Target, NADH-quinone oxidoreductase subunit E from Hyphomicrobiales (possibly one domain of it): MAHPDAVGADDLKQIKGIGPLNERKLNALGIYHFRQIAAWTQDEARWIGAFLGFRGRVEREDWIGQARARSPSVPPDEMA

Starting binder, a nanobody, with each chain numbered sequentially from its first residue: EVQLVESGGGLVQAGGSLRLSCVASGITISRQLMAWYRQPPGNERDWVATILLSRIYYADSVKGRFTVSRDNAKNTLYLQMNSLEPEDTATYYCWDLRLDIWGQGTLVTVSS

Structure prediction before any mutation:
């Protein structure tokens, strides 16, 4: 199932660099949650960035780190 | 011109297996972000699986039963479908996200 069941998909646009068009492209691939992006390798992040037309941006803006920070099972006091 | 052509569909009994192929021409699929979708009769297309380099995402409904692979030498994306159920009956499509190109589809019918 590409859609979340009980809790809505995460608002991926909260990641700097993801707009509505790129969110739709990610959703079409089954990517709906910050934890999915948080799990990317650097090579996967680079490929996605290039594919979306943002060469280098995913890495430069650290989408993986941004997604990890928004995976809310982490208490507010461990950003490190 | 770029084309995607699916094949390997057919009639199979429940519990059976099929392997679908998506042969690409005009592009090299080793660098493409691609997906499998299916459209059950009278319904909308549902996402099945996505391949990103070596990472593969599966819909919950097929996880553990379906496997995606890519043969770069043959420029072909595969979908191995095991433990098929009547609910898997659909026309299966491969899709290239960057080019927004779909194949013509291949029909899979699972009978009980």
């Amino acid at each position: 199932m590409a859609h979340p069941d009980a809790v809505g998909a995460d608002d991926l646009k909260q990641i700097k660099g993801i707009g509505p068009l790129n969110e739709r492209k990610l959703n079409a691939l089954g990517i709906y949650h910050f934890r999915q992006i948080a799990a990317w390798t650097q090579d996967e992040a680079r490929w996605i960035g290039a594919f979306l037309g943002f060469r280098g941006r995913v890495e430069r803006e650290d989408w993986i780190g941004q997604a990890r920070a928004r995976s809310p099972s982490v208490p507010p006091d461990e950003m490190a | 011109e770029v084309q995607l052509v699916e094949s390997g569909g057919g009639l199979v009994q429940a519990g059976g297996s099929l392997r679908l192929s998506c042969v690409a021409s005009g592009i090299t699929i080793s660098r493409q972000l691609m997906a499998w979708y299916r459209q059950p009769p009278g319904n909308e297309r549902d996402w099945v699986a996505t391949i990103l380099l070596s990472r593969i995402y599966y819909a919950d409904s097929v996880k553990g039963r379906f496997t995606v692979s890519r043969d770069n030498a043959k420029n072909t994306l595969y979908l191995q479908m095991n433990s098929l159920e009547p609910e898997d009956t659909a026309t299966y499509y491969c899709w290239d996200l960057r080019l927004d190109i779909w194949g013509q589809g291949t029909l899979v019918t699972v009978s009980s």

Every structure and every binding effect reported here is computed, not measured.

## Trial 1: arginine 55 to histidine

Position 55 sits in CDR2. In the starting design, the first template, the side chain of Arg55 hydrogen-bonds to the backbone of target Ala39, packs against Ala39 and Glu44, and forms a salt bridge with Glu44.

Arginine 55 to histidine — predicted effect: favorable for binding. The variant becomes the template.

His55 keeps the bond to the Ala39 backbone and replaces the salt bridge with hydrogen bonds to target Glu44, one from its side chain and one from its backbone. The backbones of binder Leu53 and Ser54 now also bond to Glu44. Binder Arg31 loses its packing on target Trp47, and Leu52 loses Ile48, while Arg98 gains Trp47. A likely reason is that the smaller histidine lets the loop sit closer to Glu44 while staying polar.

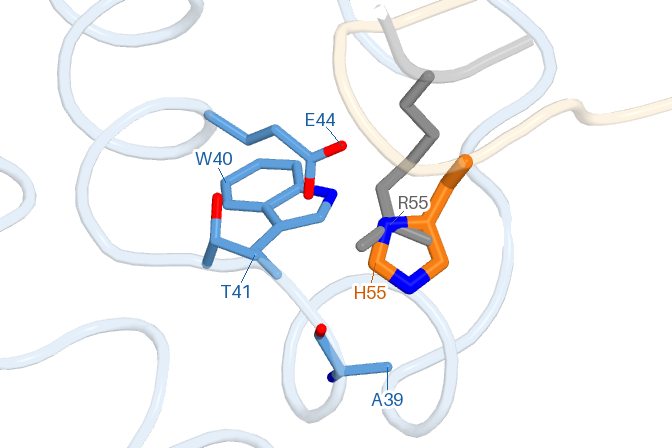
Close-up of arginine 55 to histidine, old side chain in gray and new one in orange, with target residues Ala39, Trp40, Thr41 and Glu44 in blue. Each close-up shows one of several predicted models, with close polar atoms joined by dashes; the description keeps to bonds found in a majority of the models.

## Trial 2: serine 54 to phenylalanine

Ser54 is the CDR2 neighbor of His55. In the template its backbone hydrogen-bonds to target Glu44, and its small side chain makes no listed contact.

For the serine 54 to phenylalanine variant, the modelled interface with the target binds worse. The template stays as it is.

Phe54 keeps the backbone bond to Glu44, so that contact does not account for the drop. The large hydrophobic ring finds no packing partner on the target, and probably adds bulk without any return.

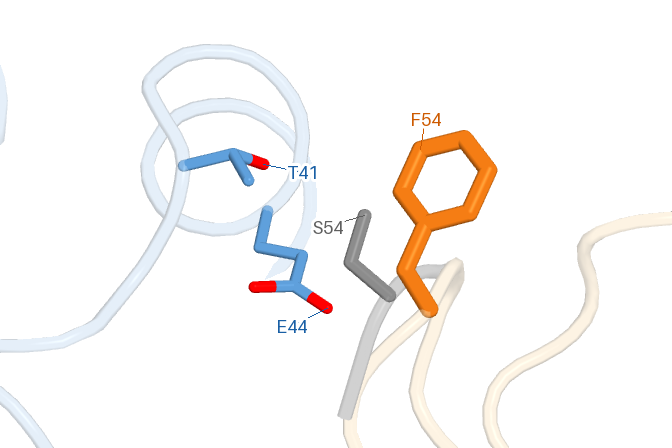
Close-up of serine 54 to phenylalanine, with target residues Thr41 and Glu44.

## Trial 3: tyrosine 57 to leucine

Tyr57 lies toward the end of CDR2. It packs against target Ile31 and Gln36 and hydrogen-bonds to Trp40, combining a flat aromatic surface with a polar tip.

Comment attached to tyrosine 57 to leucine: predicted to hurt binding, and badly. The substitution is not carried forward.

The model gives no reliable placement for this variant, so its new contacts cannot be read. Leucine is hydrophobic but has neither the ring nor the hydroxyl, and losing the bond to Trp40 probably contributes.

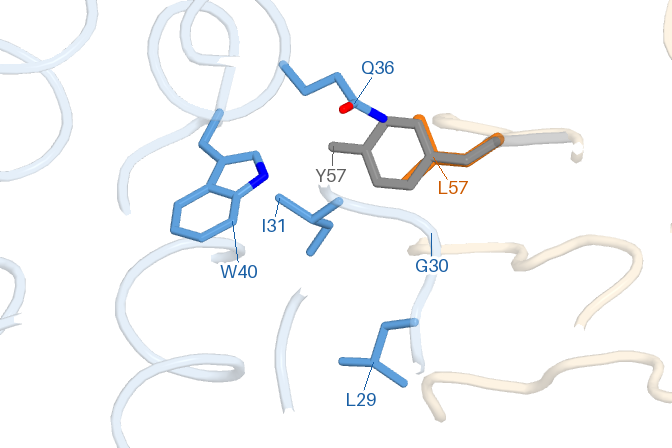
Close-up of tyrosine 57 to leucine, the variant laid onto the earlier design's pose, with target residues Leu29, Gly30, Ile31, Gln36 and Trp40.

## Trial 4: leucine 97 to proline

Leu97 is in CDR3, where it packs against target Leu29 and Phe51, two hydrophobic residues.

It is leucine 97 to proline whose consequences are reported here: binding is predicted to improve. The variant becomes the template.

Pro97 packs against the same two target residues. Around it, binder Leu33 now packs on Leu29 and Phe51 as well, and the Ser54 side chain gains a hydrogen bond to Glu44, while Arg98 loses Trp47. Proline is still hydrophobic but more rigid, which may hold CDR3 in a shape that suits this patch.

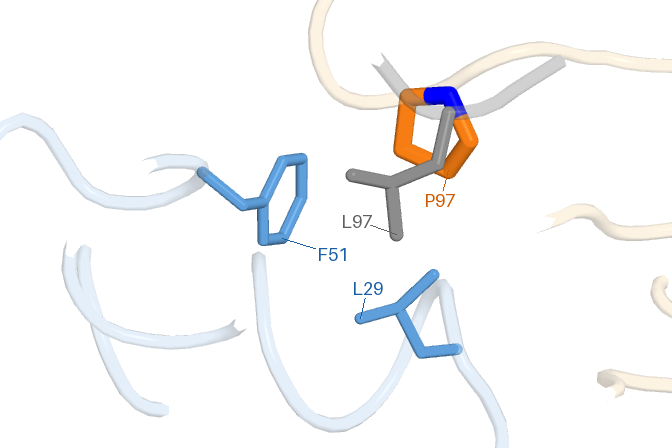
Close-up of leucine 97 to proline, with target residues Leu29 and Phe51.

## Trial 5: threonine 50 to isoleucine

Thr50, at the start of CDR2, does two jobs at target Leu29: its side chain hydrogen-bonds to the Leu29 backbone and also packs against the residue.

Change: threonine 50 to isoleucine. Predicted effect on the binder's hold on the target: much looser. The template is unchanged.

No dependable pose emerges for the variant. Isoleucine is similar in shape but has no hydroxyl, so it cannot make the side-chain bond to the Leu29 backbone. That loss is the likeliest cause.

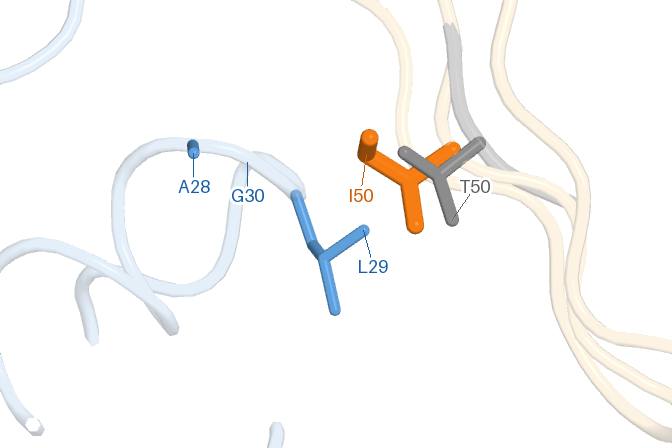
Close-up of threonine 50 to isoleucine, the variant laid onto the earlier design's pose, with target residues Ala28, Leu29 and Gly30.

## Trial 6: proline 97 to tyrosine

Position 97 in CDR3 comes up again, now starting from proline, which packs against target Leu29 and Phe51.

Proline 97 to tyrosine — predicted effect: strongly unfavorable for binding. Pro97 stays in the template.

The model does not settle on a trustworthy position for the variant. Tyrosine is much larger than proline and larger than the earlier leucine, so the space beside Leu29 and Phe51 may simply be too small for it.

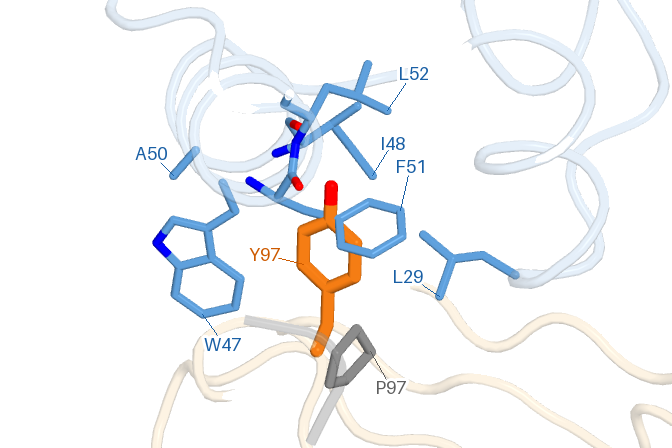
Close-up of proline 97 to tyrosine, the variant laid onto the earlier design's pose, with target residues Leu29, Trp47, Ile48, Ala50, Phe51 and Leu52.

## Trial 7: leucine 33 to tryptophan

Leu33, in CDR1, shares the hydrophobic patch with Pro97, packing against target Leu29 and Phe51.

For the leucine 33 to tryptophan variant, the interface with the target is expected to bind worse. The template stands.

Trp33 still packs on Leu29 but gives up Phe51 for Trp47 and Ile48, and His55 regains its side-chain bond to the Ala39 backbone. The list of contacts is no shorter, so counting them does not explain the result. The bulk of tryptophan may disturb a patch that leucine fits well.

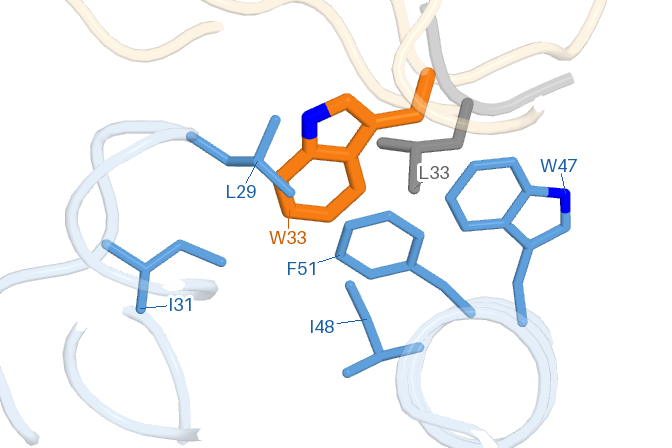
Close-up of leucine 33 to tryptophan, with target residues Leu29, Ile31, Trp47, Ile48 and Phe51.

## Trial 8: proline 97 to serine

The same CDR3 proline, packed on target Leu29 and Phe51, is now exchanged for a small polar residue.

Comment attached to proline 97 to serine: the prediction is that it hurts binding. Proline is retained.

Ser97 keeps Phe51 but loses Leu29. Elsewhere, binder Arg31 gains a salt bridge with target Asp43, and Gln32 packs on Trp47, yet these additions do not rescue the design. Serine offers little hydrophobic surface to a hydrophobic patch, which probably explains the loss.

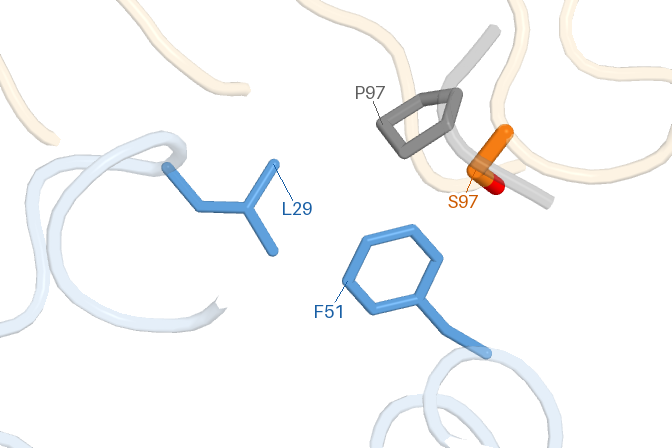
Close-up of proline 97 to serine, with target residues Leu29 and Phe51.

## Trial 9: arginine 31 to tyrosine

Arg31 is in CDR1, at the edge of the interface, where it packs against target Trp47.

It is arginine 31 to tyrosine whose consequences are reported here: predicted binding holds at about the same level. The variant is not adopted.

Tyr31 makes only slight contact with Trp47. Since the packing weakens and the prediction hardly moves, the contact at this position probably contributes little.

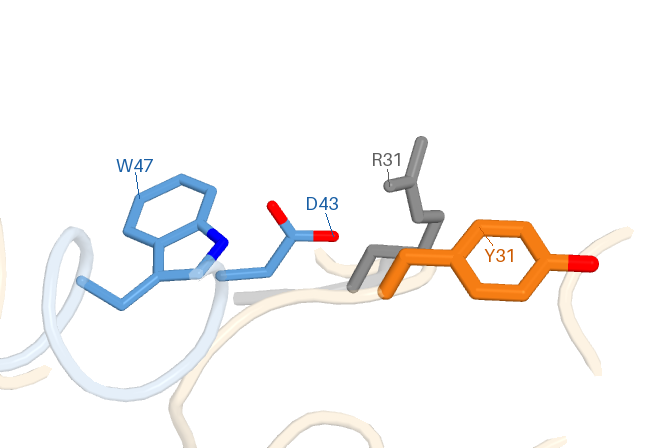
Close-up of arginine 31 to tyrosine, with target residues Asp43 and Trp47.

## Trial 10: histidine 55 to tyrosine

His55 in CDR2 packs against target Ala39 and Glu44, and it hydrogen-bonds to Glu44 through both its backbone and its side chain.

Change: histidine 55 to tyrosine. Predicted effect on the binder's hold on the target: much looser. The template keeps histidine.

Tyr55 retains the backbone bond and the packing on Glu44, and it picks up Trp40. It loses Ala39 and the side-chain bond to Glu44. Binder Gln32 gains packing on Trp47, without making up the difference. The missing polar link to the acidic Glu44 is a plausible reason.

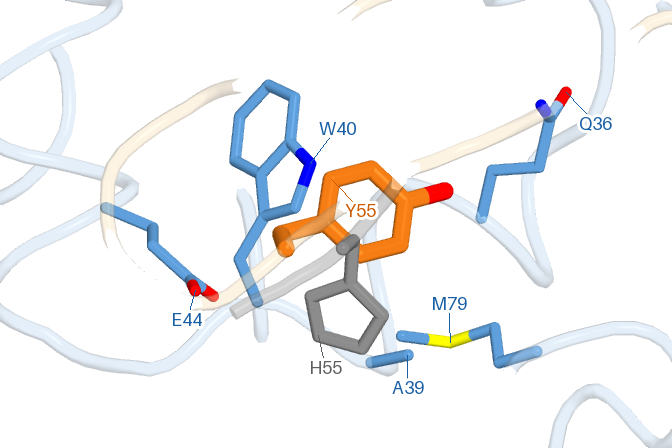
Close-up of histidine 55 to tyrosine, with target residues Gln36, Ala39, Trp40, Glu44 and Met79.

## Trial 11: tyrosine 57 to glycine

Tyr57 is tested again. It still packs on target Ile31 and Gln36 and hydrogen-bonds to Trp40.

Tyrosine 57 to glycine — predicted effect: strongly unfavorable for binding. Tyr57 remains.

Gly57 has no side chain and holds no steady contact with the target. The damage spreads along CDR2: Ser54 loses both its bonds to Glu44, and His55 loses its packing on Ala39. Tyr57 therefore seems to help keep the whole loop in place.

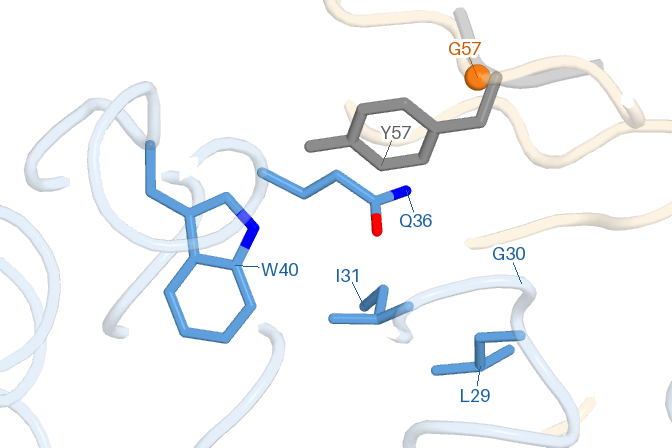
Close-up of tyrosine 57 to glycine, with target residues Leu29, Gly30, Ile31, Gln36 and Trp40.

## Trial 12: glutamine 32 to glutamate

Gln32, in CDR1, grazes target Trp47 in the template and does little else there.

For the glutamine 32 to glutamate variant, the modelled interface with the target binds better. The variant becomes the template.

Glu32 grazes Trp47 just as glutamine did, and no other contact changes. The substitution adds a negative charge at nearly the same size, but the contacts do not show why that helps.

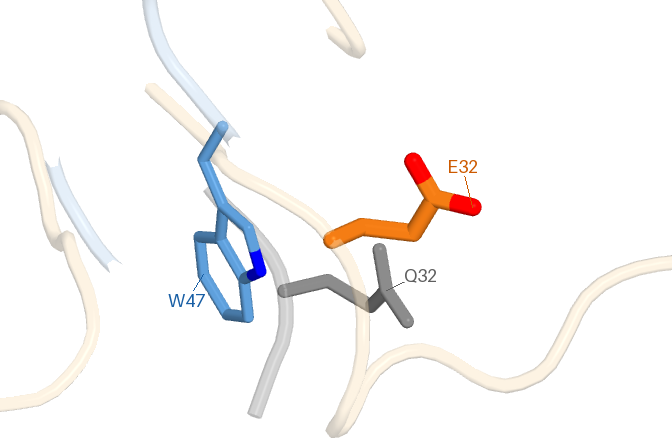
Close-up of glutamine 32 to glutamate, with target residue Trp47.

## Trial 13: arginine 31 to lysine

Arg31, next to the new Glu32 in CDR1, now makes only light contact with target Trp47.

Comment attached to arginine 31 to lysine: by prediction, it seems not to matter for binding. Arginine stays in the template.

Lys31 touches Trp47 just as lightly and keeps the positive charge. Away from the site, binder Asp60 gains packing on target Pro4, with no visible benefit. The result fits a position that carries little of the load.

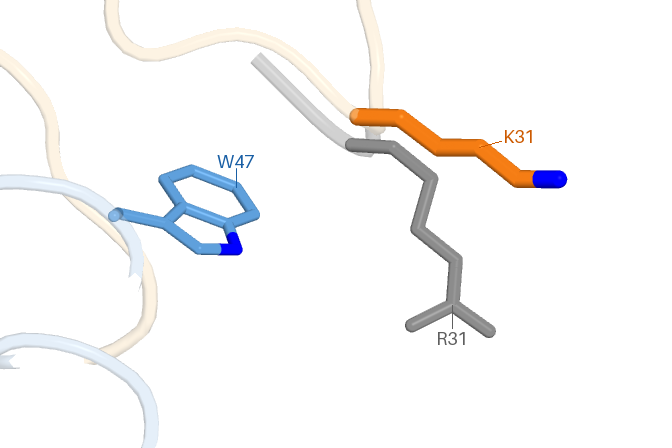
Close-up of arginine 31 to lysine, with target residue Trp47.

## Trial 14: leucine 52 to isoleucine

Leu52 is in CDR2, and in the template it packs against target Glu44.

It is leucine 52 to isoleucine whose consequences are reported here: binding is predicted to worsen greatly. The template is unchanged.

Ile52 keeps Glu44 and even adds Ile48, and binder Trp95 gains Ala28. Against that, His55 loses Ala39 and Tyr57 loses Ile31. Isoleucine matches leucine in size but branches closer to the backbone, which may shift the loop and pull its neighbors away.

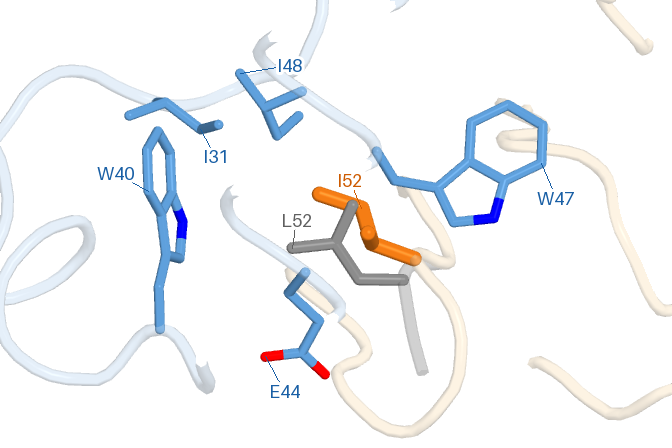
Close-up of leucine 52 to isoleucine, with target residues Ile31, Trp40, Glu44, Trp47 and Ile48.

## Trial 15: tyrosine 57 to lysine

Tyr57, with its packing on target Ile31 and Gln36 and its bond to Trp40, is now swapped for a long, charged side chain.

Change: tyrosine 57 to lysine. Predicted effect on the binder's hold on the target: much looser. Tyrosine is kept.

The variant's pose is too uncertain to read contacts from. Lysine has reach and polarity but no aromatic ring, so it probably cannot replace tyrosine's packing surface.

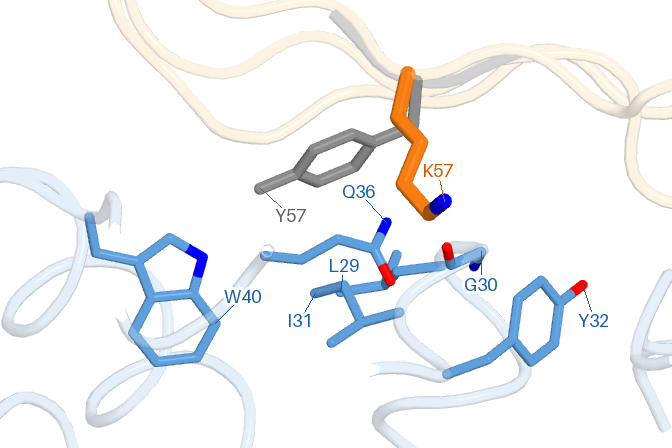
Close-up of tyrosine 57 to lysine, the variant laid onto the earlier design's pose, with target residues Leu29, Gly30, Ile31, Tyr32, Gln36 and Trp40.

## Trial 16: leucine 52 to phenylalanine

Leu52, packed on target Glu44, is next exchanged for a larger aromatic residue.

Leucine 52 to phenylalanine — predicted effect: roughly neutral for binding. The template keeps leucine.

Phe52 packs on Trp40, Glu44, Trp47 and Ile48, a much wider contact. His55 also gains a bond to the Ala39 backbone, and Trp95 gains Ala28. But Thr50 loses its packing on Leu29, Leu53 loses Trp47, and Trp95 loses Phe51. The gains and losses may roughly cancel.

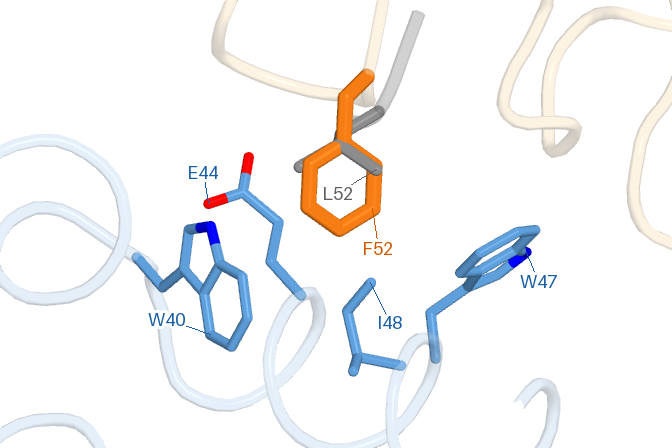
Close-up of leucine 52 to phenylalanine, with target residues Trp40, Glu44, Trp47 and Ile48.

## Trial 17: arginine 98 to isoleucine

Arg98, in CDR3, only brushes target Ala50 and Phe51, a charged side chain beside hydrophobic ones.

For the arginine 98 to isoleucine variant, the interface with the target is predicted to bind better. The variant becomes the template.

Ile98 packs firmly on Trp47, Ala50 and Phe51, and binder Trp95 gains packing on Ala28. A hydrophobic side chain suits this hydrophobic surface better than a charged one, which is the likely reason.

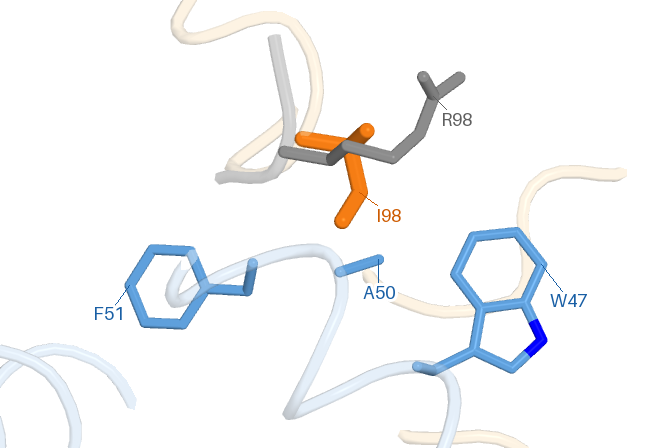
Close-up of arginine 98 to isoleucine, with target residues Trp47, Ala50 and Phe51.

## The best design

The template after trial 17 is the overall best. It carries histidine 55, proline 97, glutamate 32 and isoleucine 98, and it is predicted to bind far better than the starting design, through an interface modelled with confidence.

Final binder: EVQLVESGGGLVQAGGSLRLSCVASGITISRELMAWYRQPPGNERDWVATILLSHIYYADSVKGRFTVSRDNAKNTLYLQMNSLEPEDTATYYCWDPILDIWGQGTLVTVSS

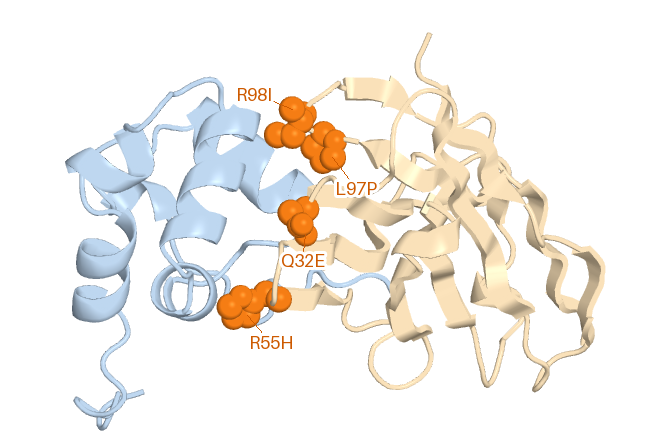
The whole final complex, target in pale blue and binder in pale orange, with the side chains that differ from the start shown as orange spheres.

## What this target wants from a binder

The predictions favor a binder that pairs a hydrophobic CDR3 with a precisely anchored CDR2.

Around target Leu29, Ala50 and Phe51, they favor compact hydrophobic side chains. At position 97, proline does better than leucine, while serine and tyrosine both lose ground: one is too polar, the other probably too large. Leucine at 33 is preferred to tryptophan, and isoleucine at 98 to arginine.

In CDR2, position 57 calls for tyrosine, since leucine, glycine and lysine all fare far worse. Position 50 favors threonine, whose side chain can both bond to the Leu29 backbone and pack; isoleucine cannot do both. Near Glu44, position 55 wants a polar partner, with histidine ahead of arginine and tyrosine far behind. Position 54 is better small. Position 52 accepts leucine or phenylalanine but not isoleucine, so shape matters there as well as hydrophobicity.

Position 31 is forgiving: arginine, tyrosine and lysine come out much alike. Glutamate at 32 is favored over glutamine for reasons the contacts leave open.

The main things to avoid are bulk where the hydrophobic patch is already filled, polar or charged side chains facing that patch, and the loss of the CDR2 hydrogen bonds. A longer list of contacts is no guarantee either, as tryptophan 33 and phenylalanine 52 show. One untested point remains: binder Asp60 sits close to target Asp5, and two like charges there may be worth relieving.